Engineer: The target is the head-tail joining protein from Paracoccaceae.

Target sequence: MTAFAAALDALFADAHLARDVVYTAEGGAPSLVRAILRRPDDVTGFGEAHISSQTTRLDLRLAEVANPRPGDRIEIDGDAFLIQGEPVRDRGRLVWTVELCPA

Starting minibinder sequence: SNRINITVPDVDPDPELIQEGLREIFERAKKRREERKLKRIVVDVRFRIKDDDGEIYIVEFLLVLNSDNEFTPVRLKLEEVEEEEQ

Here is the predicted structure of the unmutated complex.
Amino acid sequence: MTAFAAALDALFADAHLARDVVYTAEGGAPSLVRAILRRPDDVTGFGEAHISSQTTRLDLRLAEVANPRPGDRIEIDGDAFLIQGEPVRDRGRLVWTVELCPA
Amino acid sequence: SNRINITVPDVDPDPELIQEGLREIFERAKKRREERKLKRIVVDVRFRIKDDDGEIYIVEFLLVLNSDNEFTPVRLKLEEVEEEEQ
Repeated sequence: MTAFAAALDALFADAHLARDVVYTAEGGAPSLVRAILRRPDDVTGFGEAHISSQTTRLDLRLAEVANPRPGDRIEIDGDAFLIQGEPVRDRGRLVWTVELCPA
Repeated sequence: SNRINITVPDVDPDPELIQEGLREIFERAKKRREERKLKRIVVDVRFRIKDDDGEIYIVEFLLVLNSDNEFTPVRLKLEEVEEEEQ
């Protein structure tokens, strides 16, 4: 286990940073996975401006979700979303970043 | 004022120690928000992890802490940084 993988595991295990979501591949069974739900640009809007995004971004570990595809389902706190567009795998190649739209 | 920067250099790569460190960081952030009586605060955390081989890993994340003590992640940056040869 590398130091990078250990840090990643710690981040996704943390109750403040990550949350349980239900991931369902098209035609597959639902599974509970840890994910980091992000709001891009939130920090650029300090003061009176707030981030208002049409898209929600979600980070998933490759170890839990190996190949997310557009149209796969994510459920967060009972709200349903679909993965929109091609998932991006960067930044050490251990994490997928996906964009979500309401289902 | 509304932003706290926390850099943790040379962190032991033990997952339990990392998790304990995160918990301490989040509690420190909550305390500072309360002490400064702010509705929101930005917490910028940077871990610098160095293993026995000298490999350096940078984990950066940016969070917004609200008045309900809930953290909202905004950015996560994970990268491996190699030592440069002299």

Analyst: Every structure and outcome here is a computed prediction, not a laboratory measurement.

Engineer: What happens with Lys30 to Phe and Glu34 to Ala, both in the binder's helix?

Analyst: Predicted binding is unchanged, so the starting design remains the parent. Lys30 only grazes target His16, and the Phe finds no lasting partner. Position 34 has none as either Glu or Ala, which suggests that these charged side chains have little to lose.

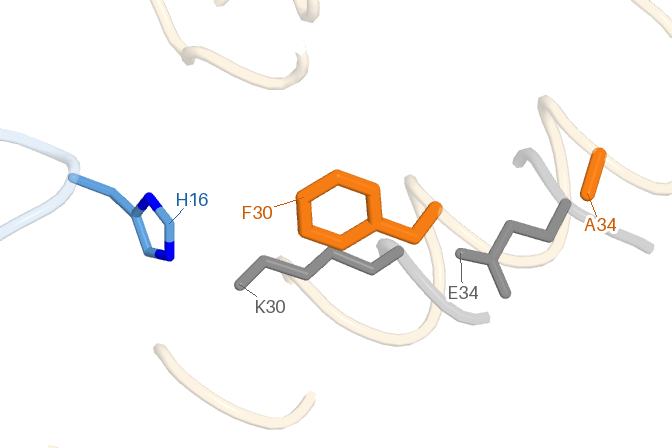
Lys30 to Phe and Glu34 to Ala with target His16, showing old side chains in gray, new ones in orange and the target in blue. Only one of the repeated predictions is pictured each time, with dashes for its possible hydrogen bonds; only those that persist from model to model count as bonds in the text.

Engineer: What about Arg40 to Gln in a loop, with Leu78 to Gln in strand 4?

Analyst: The pair is predicted to impair binding and is dropped. Arg40 rests against target Phe46, and Leu78 against target Phe4, Leu8 and Val95. Neither Gln holds a contact. A polar amide is probably a poor substitute for Leu on that hydrophobic patch, though either mutation could be responsible.

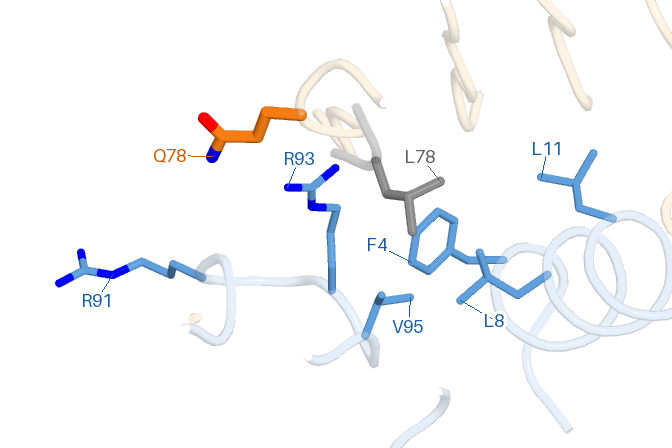
Leu78 to Gln, with target Phe4, Leu8, Leu11 and Val95.

Engineer: And Gln19 to Arg in the helix, with Tyr57 to Trp in strand 3?

Analyst: Predicted binding is improved, and this mutant becomes the parent. Tyr57 lies against target Ala3 and Phe4, whereas the larger Trp keeps Phe4 and reaches Gly92 and Leu94. Binder Ile49 also picks up target Phe4, and binder Leu76 meets target Asp59. Arg19 loosens the contact Gln makes with target Ala10, so the broader ring is the likelier contributor, but the two are not separated.

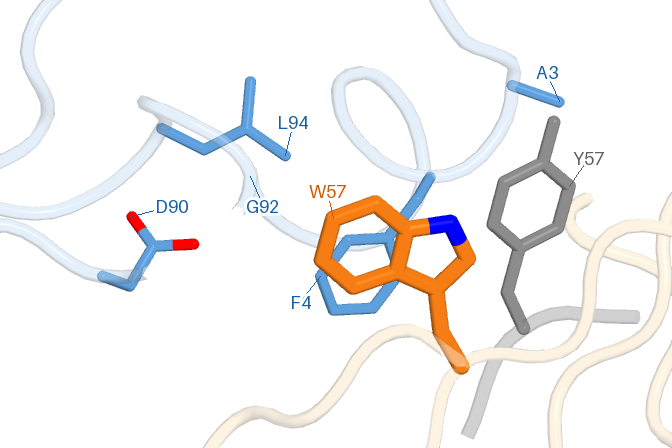
Tyr57 to Trp, with target Ala3, Phe4, Gly92 and Leu94.

Engineer: How about Pro15 to Glu and Phe26 to Lys in the helix, plus Glu79 to Arg in strand 4?

Analyst: Predicted binding is greatly reduced, so the parent stays. Phe26 covers target Asp14, His16 and Leu17. Lys forms a salt bridge to that Asp and a hydrogen bond to the His, but abandons the Leu. Glu15 trades target Ala6 for Ala10 and sits near target Asp9, where like charges may repel. Position 79 makes no stable contact either way. Binder Pro73 also loses its backbone hydrogen bond to target Arg39, so several causes are possible.

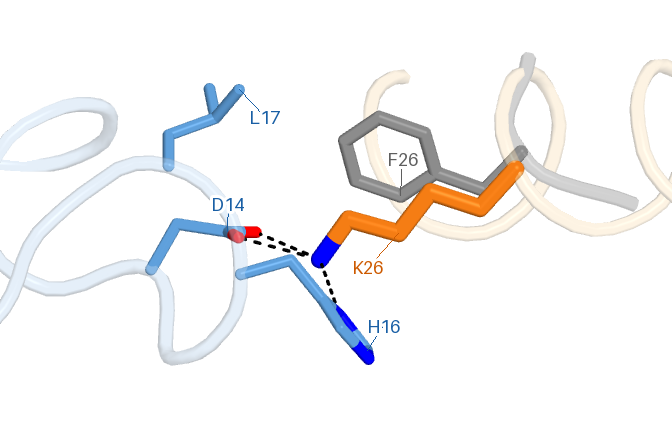
Phe26 to Lys, with target Asp14, His16 and Leu17.

Engineer: What do Ile49 to Met in strand 2 and Arg75 to Trp in strand 4 do?

Analyst: They are predicted to be harmless, but bring no advantage and are not kept. Met retains target Phe4 and adds Ala7. Trp gives up Arg75's salt bridge to target Glu48 and only brushes target Arg38. A gain and a loss may cancel, or neither may matter much.

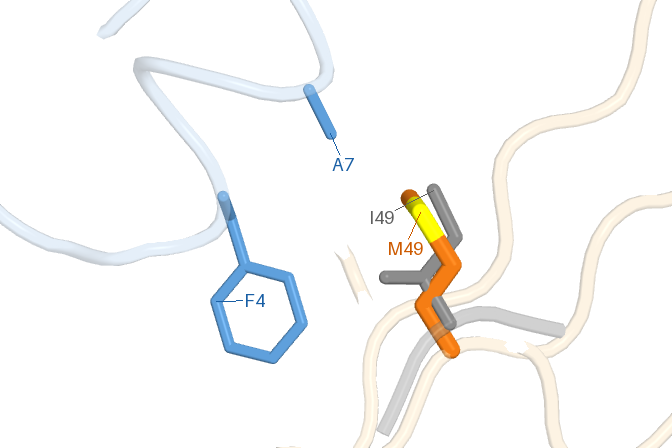
Ile49 to Met, with target Phe4 and Ala7.

Engineer: What about Pro13 to Trp in the loop before the helix, with Leu62 to Tyr in strand 3?

Analyst: Predicted binding is reduced, and the parent stands. Pro13 sits against target Ala3, which the much bulkier Trp hardly reaches. Position 62 touches target Glu48 before and after, while binder Trp57 loses target Leu94. The added bulk seems to find no pocket to fill.

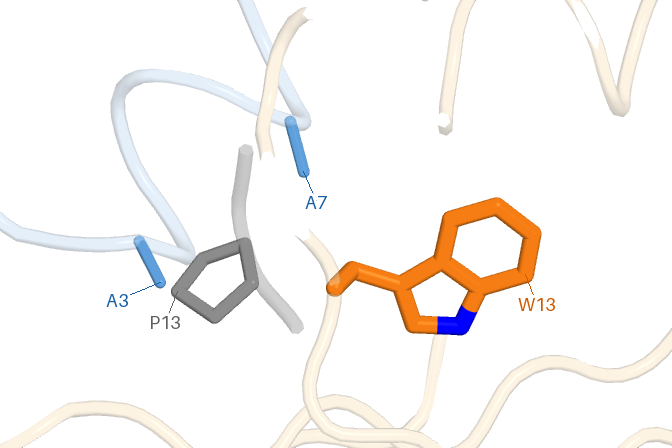
Pro13 to Trp, with target Ala3 and Ala7.

Engineer: And Thr72 to Ser with Leu76 to Ile, both in strand 4?

Analyst: These are predicted to be harmful and are set aside. Ser, lacking Thr's methyl group, loses target Arg39. Ile branches closer to the backbone than Leu and touches target Ile36 instead of Asp59. Binder Ile49 and Trp57 also lose target Phe4 and Leu94, respectively. Even conservative mutations on this strand appear able to disturb the fit elsewhere.

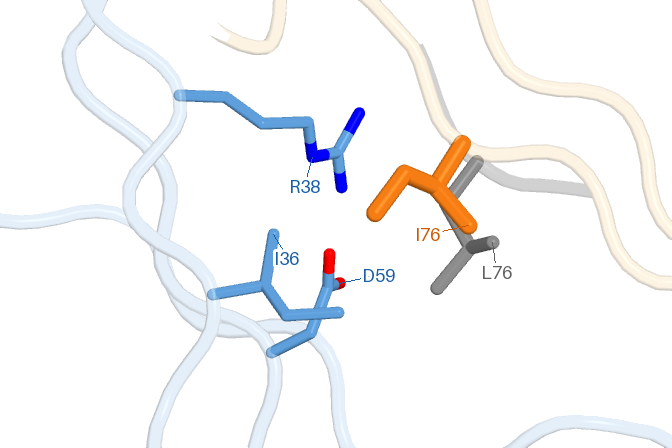
Leu76 to Ile, with target Ile36, Arg38 and Asp59.

Engineer: In the helix, how do Pro15 to Asn and Phe26 to Met fare?

Analyst: They are predicted to impair binding severely, so neither is kept. Asn hydrogen-bonds to the backbone of target Ala6 and touches Ala10. Met holds target His16 and Leu17 but loses Asp14. With several contacts gained elsewhere, the contacts alone don't explain so large a drop. Proline's rigidity or Phe's flat ring may matter.

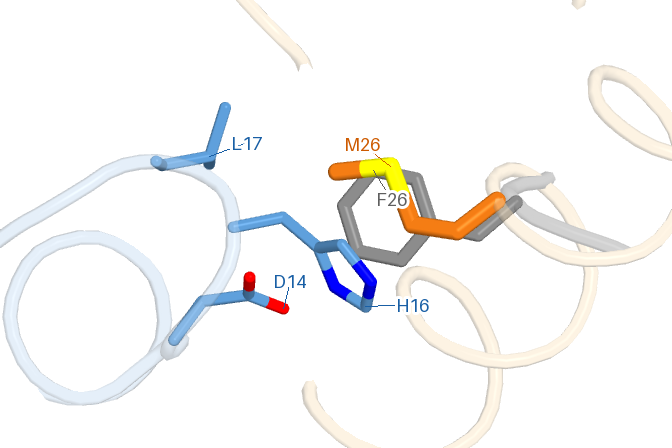
Phe26 to Met, with target Asp14, His16 and Leu17.

Engineer: What happens with Pro73 to Val and Arg75 to Asp in strand 4?

Analyst: The pair is predicted to improve binding, giving a new parent. Val preserves Pro's contacts with target Leu17 and Ile36 and the backbone hydrogen bond to target Arg39. Reversing the charge at 75 exchanges a salt bridge to target Glu48 for bridges to target Arg38 and Arg57, plus contact with Phe46. An acid plausibly suits those arginines, though Val's preference for strands may also help.

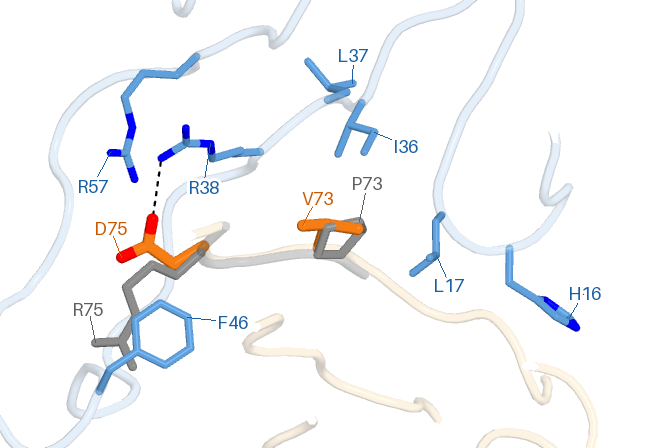
Pro73 to Val and Arg75 to Asp, with target Leu17, Ile36, Arg38, Phe46 and Arg57.

Engineer: How about Pro13 to Ala in the loop, Phe26 to Lys in the helix and Val59 to Ile in strand 3?

Analyst: Predicted binding is reduced, and the mutant is discarded. Ala13 still touches target Ala3. Lys26 again makes polar bonds to target Asp14 and His16 at the expense of Leu17, and Ile59 keeps target Phe4 but loses Leu11. Poorer coverage of those target leucines is a reasonable explanation.

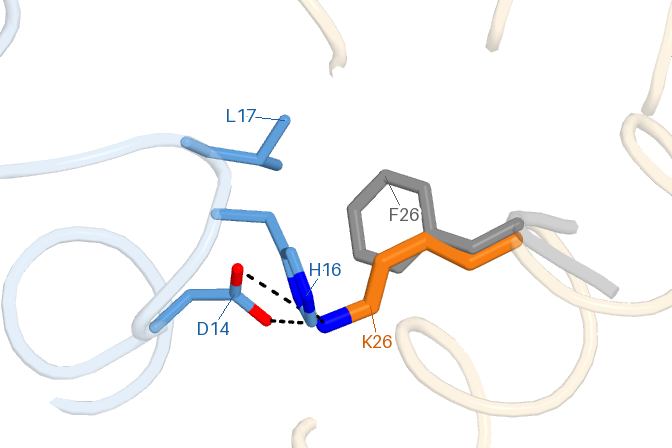
Phe26 to Lys, shown beside target Asp14, His16 and Leu17.

Engineer: And Val42 to Ser in strand 2, with Val73 to Glu in strand 4?

Analyst: Predicted binding is sharply reduced, so the parent is retained. The mutant cannot be placed reliably on the target, leaving its contacts unknown. In the parent, Val42 touches target Val43, and Val73 lies against target Leu17 and Ile36. Both mutations put polar groups at hydrophobic contacts, and burying Glu's charge could be especially costly.

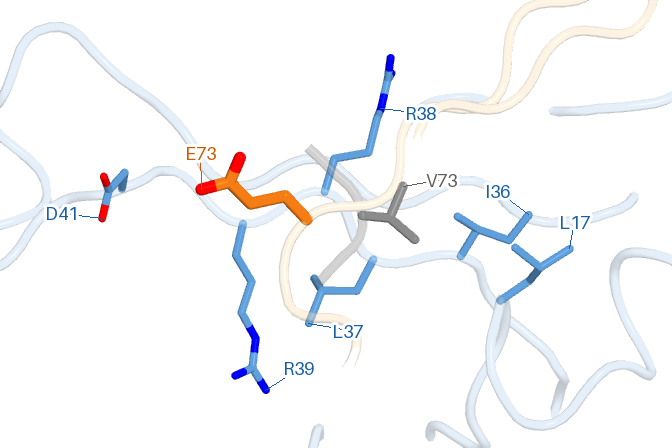
Val73 to Glu, with target Leu17, Ile36 and Arg39.

Engineer: What about Phe26 to Lys with Phe61 to Leu, in strand 3?

Analyst: That combination is predicted to be very harmful and is not carried forward. Lys26 makes the same polar bonds and again leaves target Leu17. Phe61 covers target Leu11 and Leu17, which the smaller Leu only skims. Both mutations thus withdraw from the same leucine, which may compound the damage. Binder Asp75 also loses its bridge to target Arg57.

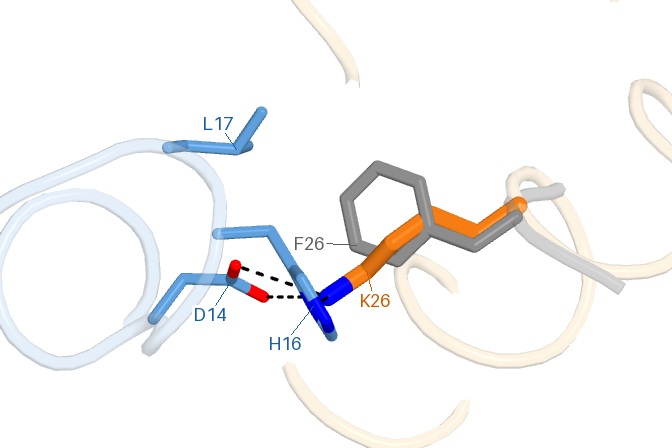
Target Asp14, His16 and Leu17 around the binder's Phe26 to Lys mutation.

Engineer: What do Asp75 to Met and Leu76 to Ala do in strand 4?

Analyst: They are predicted to impair binding, and the parent stays. Met loses the salt bridges to target Arg38 and Arg57 and the contact with Phe46. Ala76 still touches target Arg38 and hydrogen-bonds to it through the backbone, but no longer reaches target Asp59. The strand probably matches this charged surface less well.

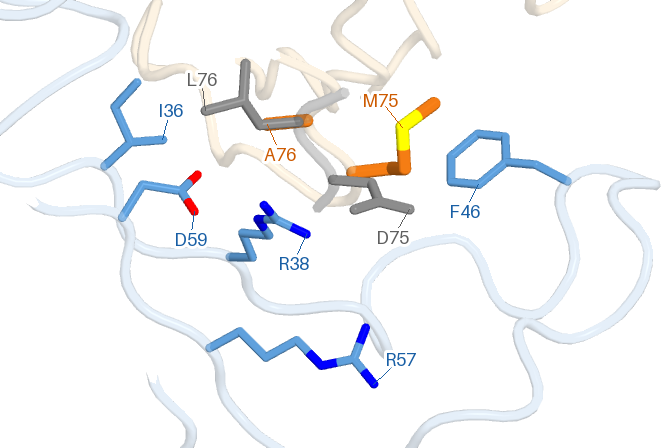
Asp75 to Met and Leu76 to Ala, with target Arg38, Phe46, Arg57 and Asp59.

Engineer: How about the binder's Thr7 to Glu in strand 1, Asp14 to Thr in a loop, and Phe26 to Lys?

Analyst: Predicted binding is reduced, so these are dropped. Binder positions 7 and 14 have no lasting target contact before or after. Lys26 once more bonds to target Asp14 and His16 while losing Leu17. This suggests that polar bonds don't repay the loss of the ring, although the other mutations could act through the binder's fold.

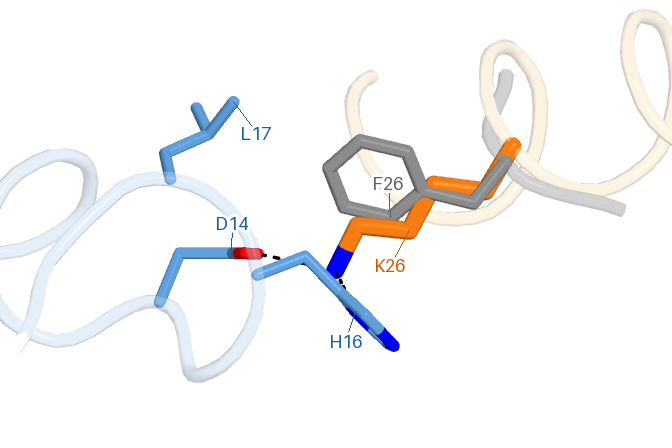
Phe26 to Lys, near target Asp14, His16 and Leu17.

Engineer: And Leu62 to His in strand 3, with Leu76 to Arg and Leu78 to Phe in strand 4?

Analyst: Together they are predicted to be helpful, and this mutant becomes the parent. Arg76 keeps Leu's contacts with target Arg38 and Asp59, adding salt bridges to target Asp59 and Asp90 and a hydrogen bond to Thr97. These may outweigh the like charge of nearby Arg38. Phe78 extends Leu's coverage of target Phe4 and Val95 to Leu8 and Leu11. His62 gives up target Val43 and Phe46, so the gain probably comes from strand 4, though no mutation is isolated.

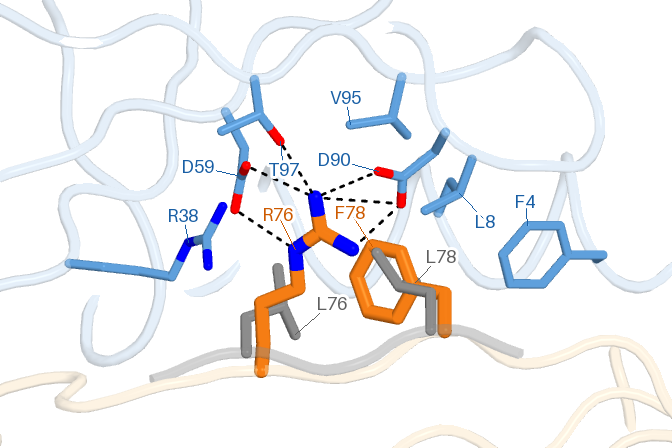
Leu76 to Arg and Leu78 to Phe, with target Phe4, Leu8, Arg38, Asp59, Asp90, Val95 and Thr97.

Engineer: What happens with Phe71 to Ile and Phe78 to Val, both in strand 4?

Analyst: Predicted binding is unchanged, and the parent is kept. Ile71 touches target His16 just as Phe does. Val78 retains target Phe4 but swaps Leu8, Leu11 and Val95 for Asp90 and Arg91. Neither ring appears essential here, which cautions against crediting Phe78 alone for the previous gain.

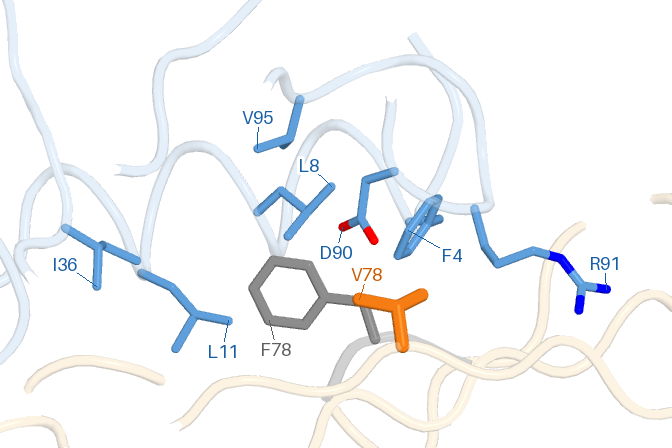
Phe78 to Val, with target Phe4, Leu8, Leu11, Asp90, Arg91 and Val95.

Engineer: What about Phe26 to Met in the helix and Arg76 to Pro in strand 4?

Analyst: Predicted binding is greatly reduced, and the mutant is rejected. No trustworthy bound arrangement emerges, so the reasons are inferred from the parent. Met removes the ring covering target Asp14, His16 and Leu17. Pro cannot reproduce Arg's salt bridges to target Asp59 and Asp90, and it lacks a backbone NH and may distort the strand.

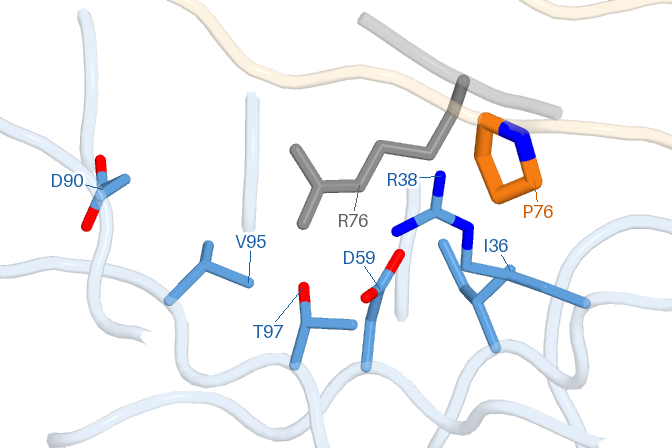
Arg76 to Pro, with target Arg38, Asp59, Asp90 and Thr97.

Engineer: Which design comes out best overall?

Analyst: The current parent, whose predicted binding is greatly improved over the start, with a confidently modelled interface. It carries Gln19 to Arg, Tyr57 to Trp, Leu62 to His, Pro73 to Val, Arg75 to Asp, Leu76 to Arg and Leu78 to Phe.

Final sequence: SNRINITVPDVDPDPELIREGLREIFERAKKRREERKLKRIVVDVRFRIKDDDGEIWIVEFHLVLNSDNEFTVVDRKFEEVEEEEQ

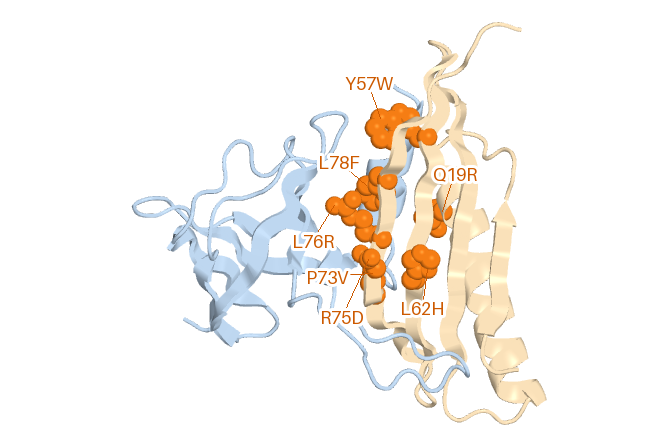
The final complex, with the target in pale blue, the binder in pale orange and side chains that differ from the start as orange spheres.

Engineer: So what does this target want from a binder?

Analyst: The predictions favor hydrophobic coverage of target Phe4, Leu11, Leu17 and Ile36. The binder supplies it with aromatic rings at 26, 57 and 61, Val at 73, and a nonpolar residue at 78, where Phe or Val serves. They also favor a strand 4 that hydrogen-bonds to the backbone of target Arg39 and matches the nearby charges, with Asp75 facing target Arg38 and Arg76 reaching target Asp59 and Asp90.

They argue against Lys or Met at binder position 26, polar replacements at 42, 73 and 78, a smaller side chain at 61, losing the acid at 75, Pro at 76, and replacing Pro13 or Pro15. Because every mutant combines mutations, each of these single-position preferences remains an inference.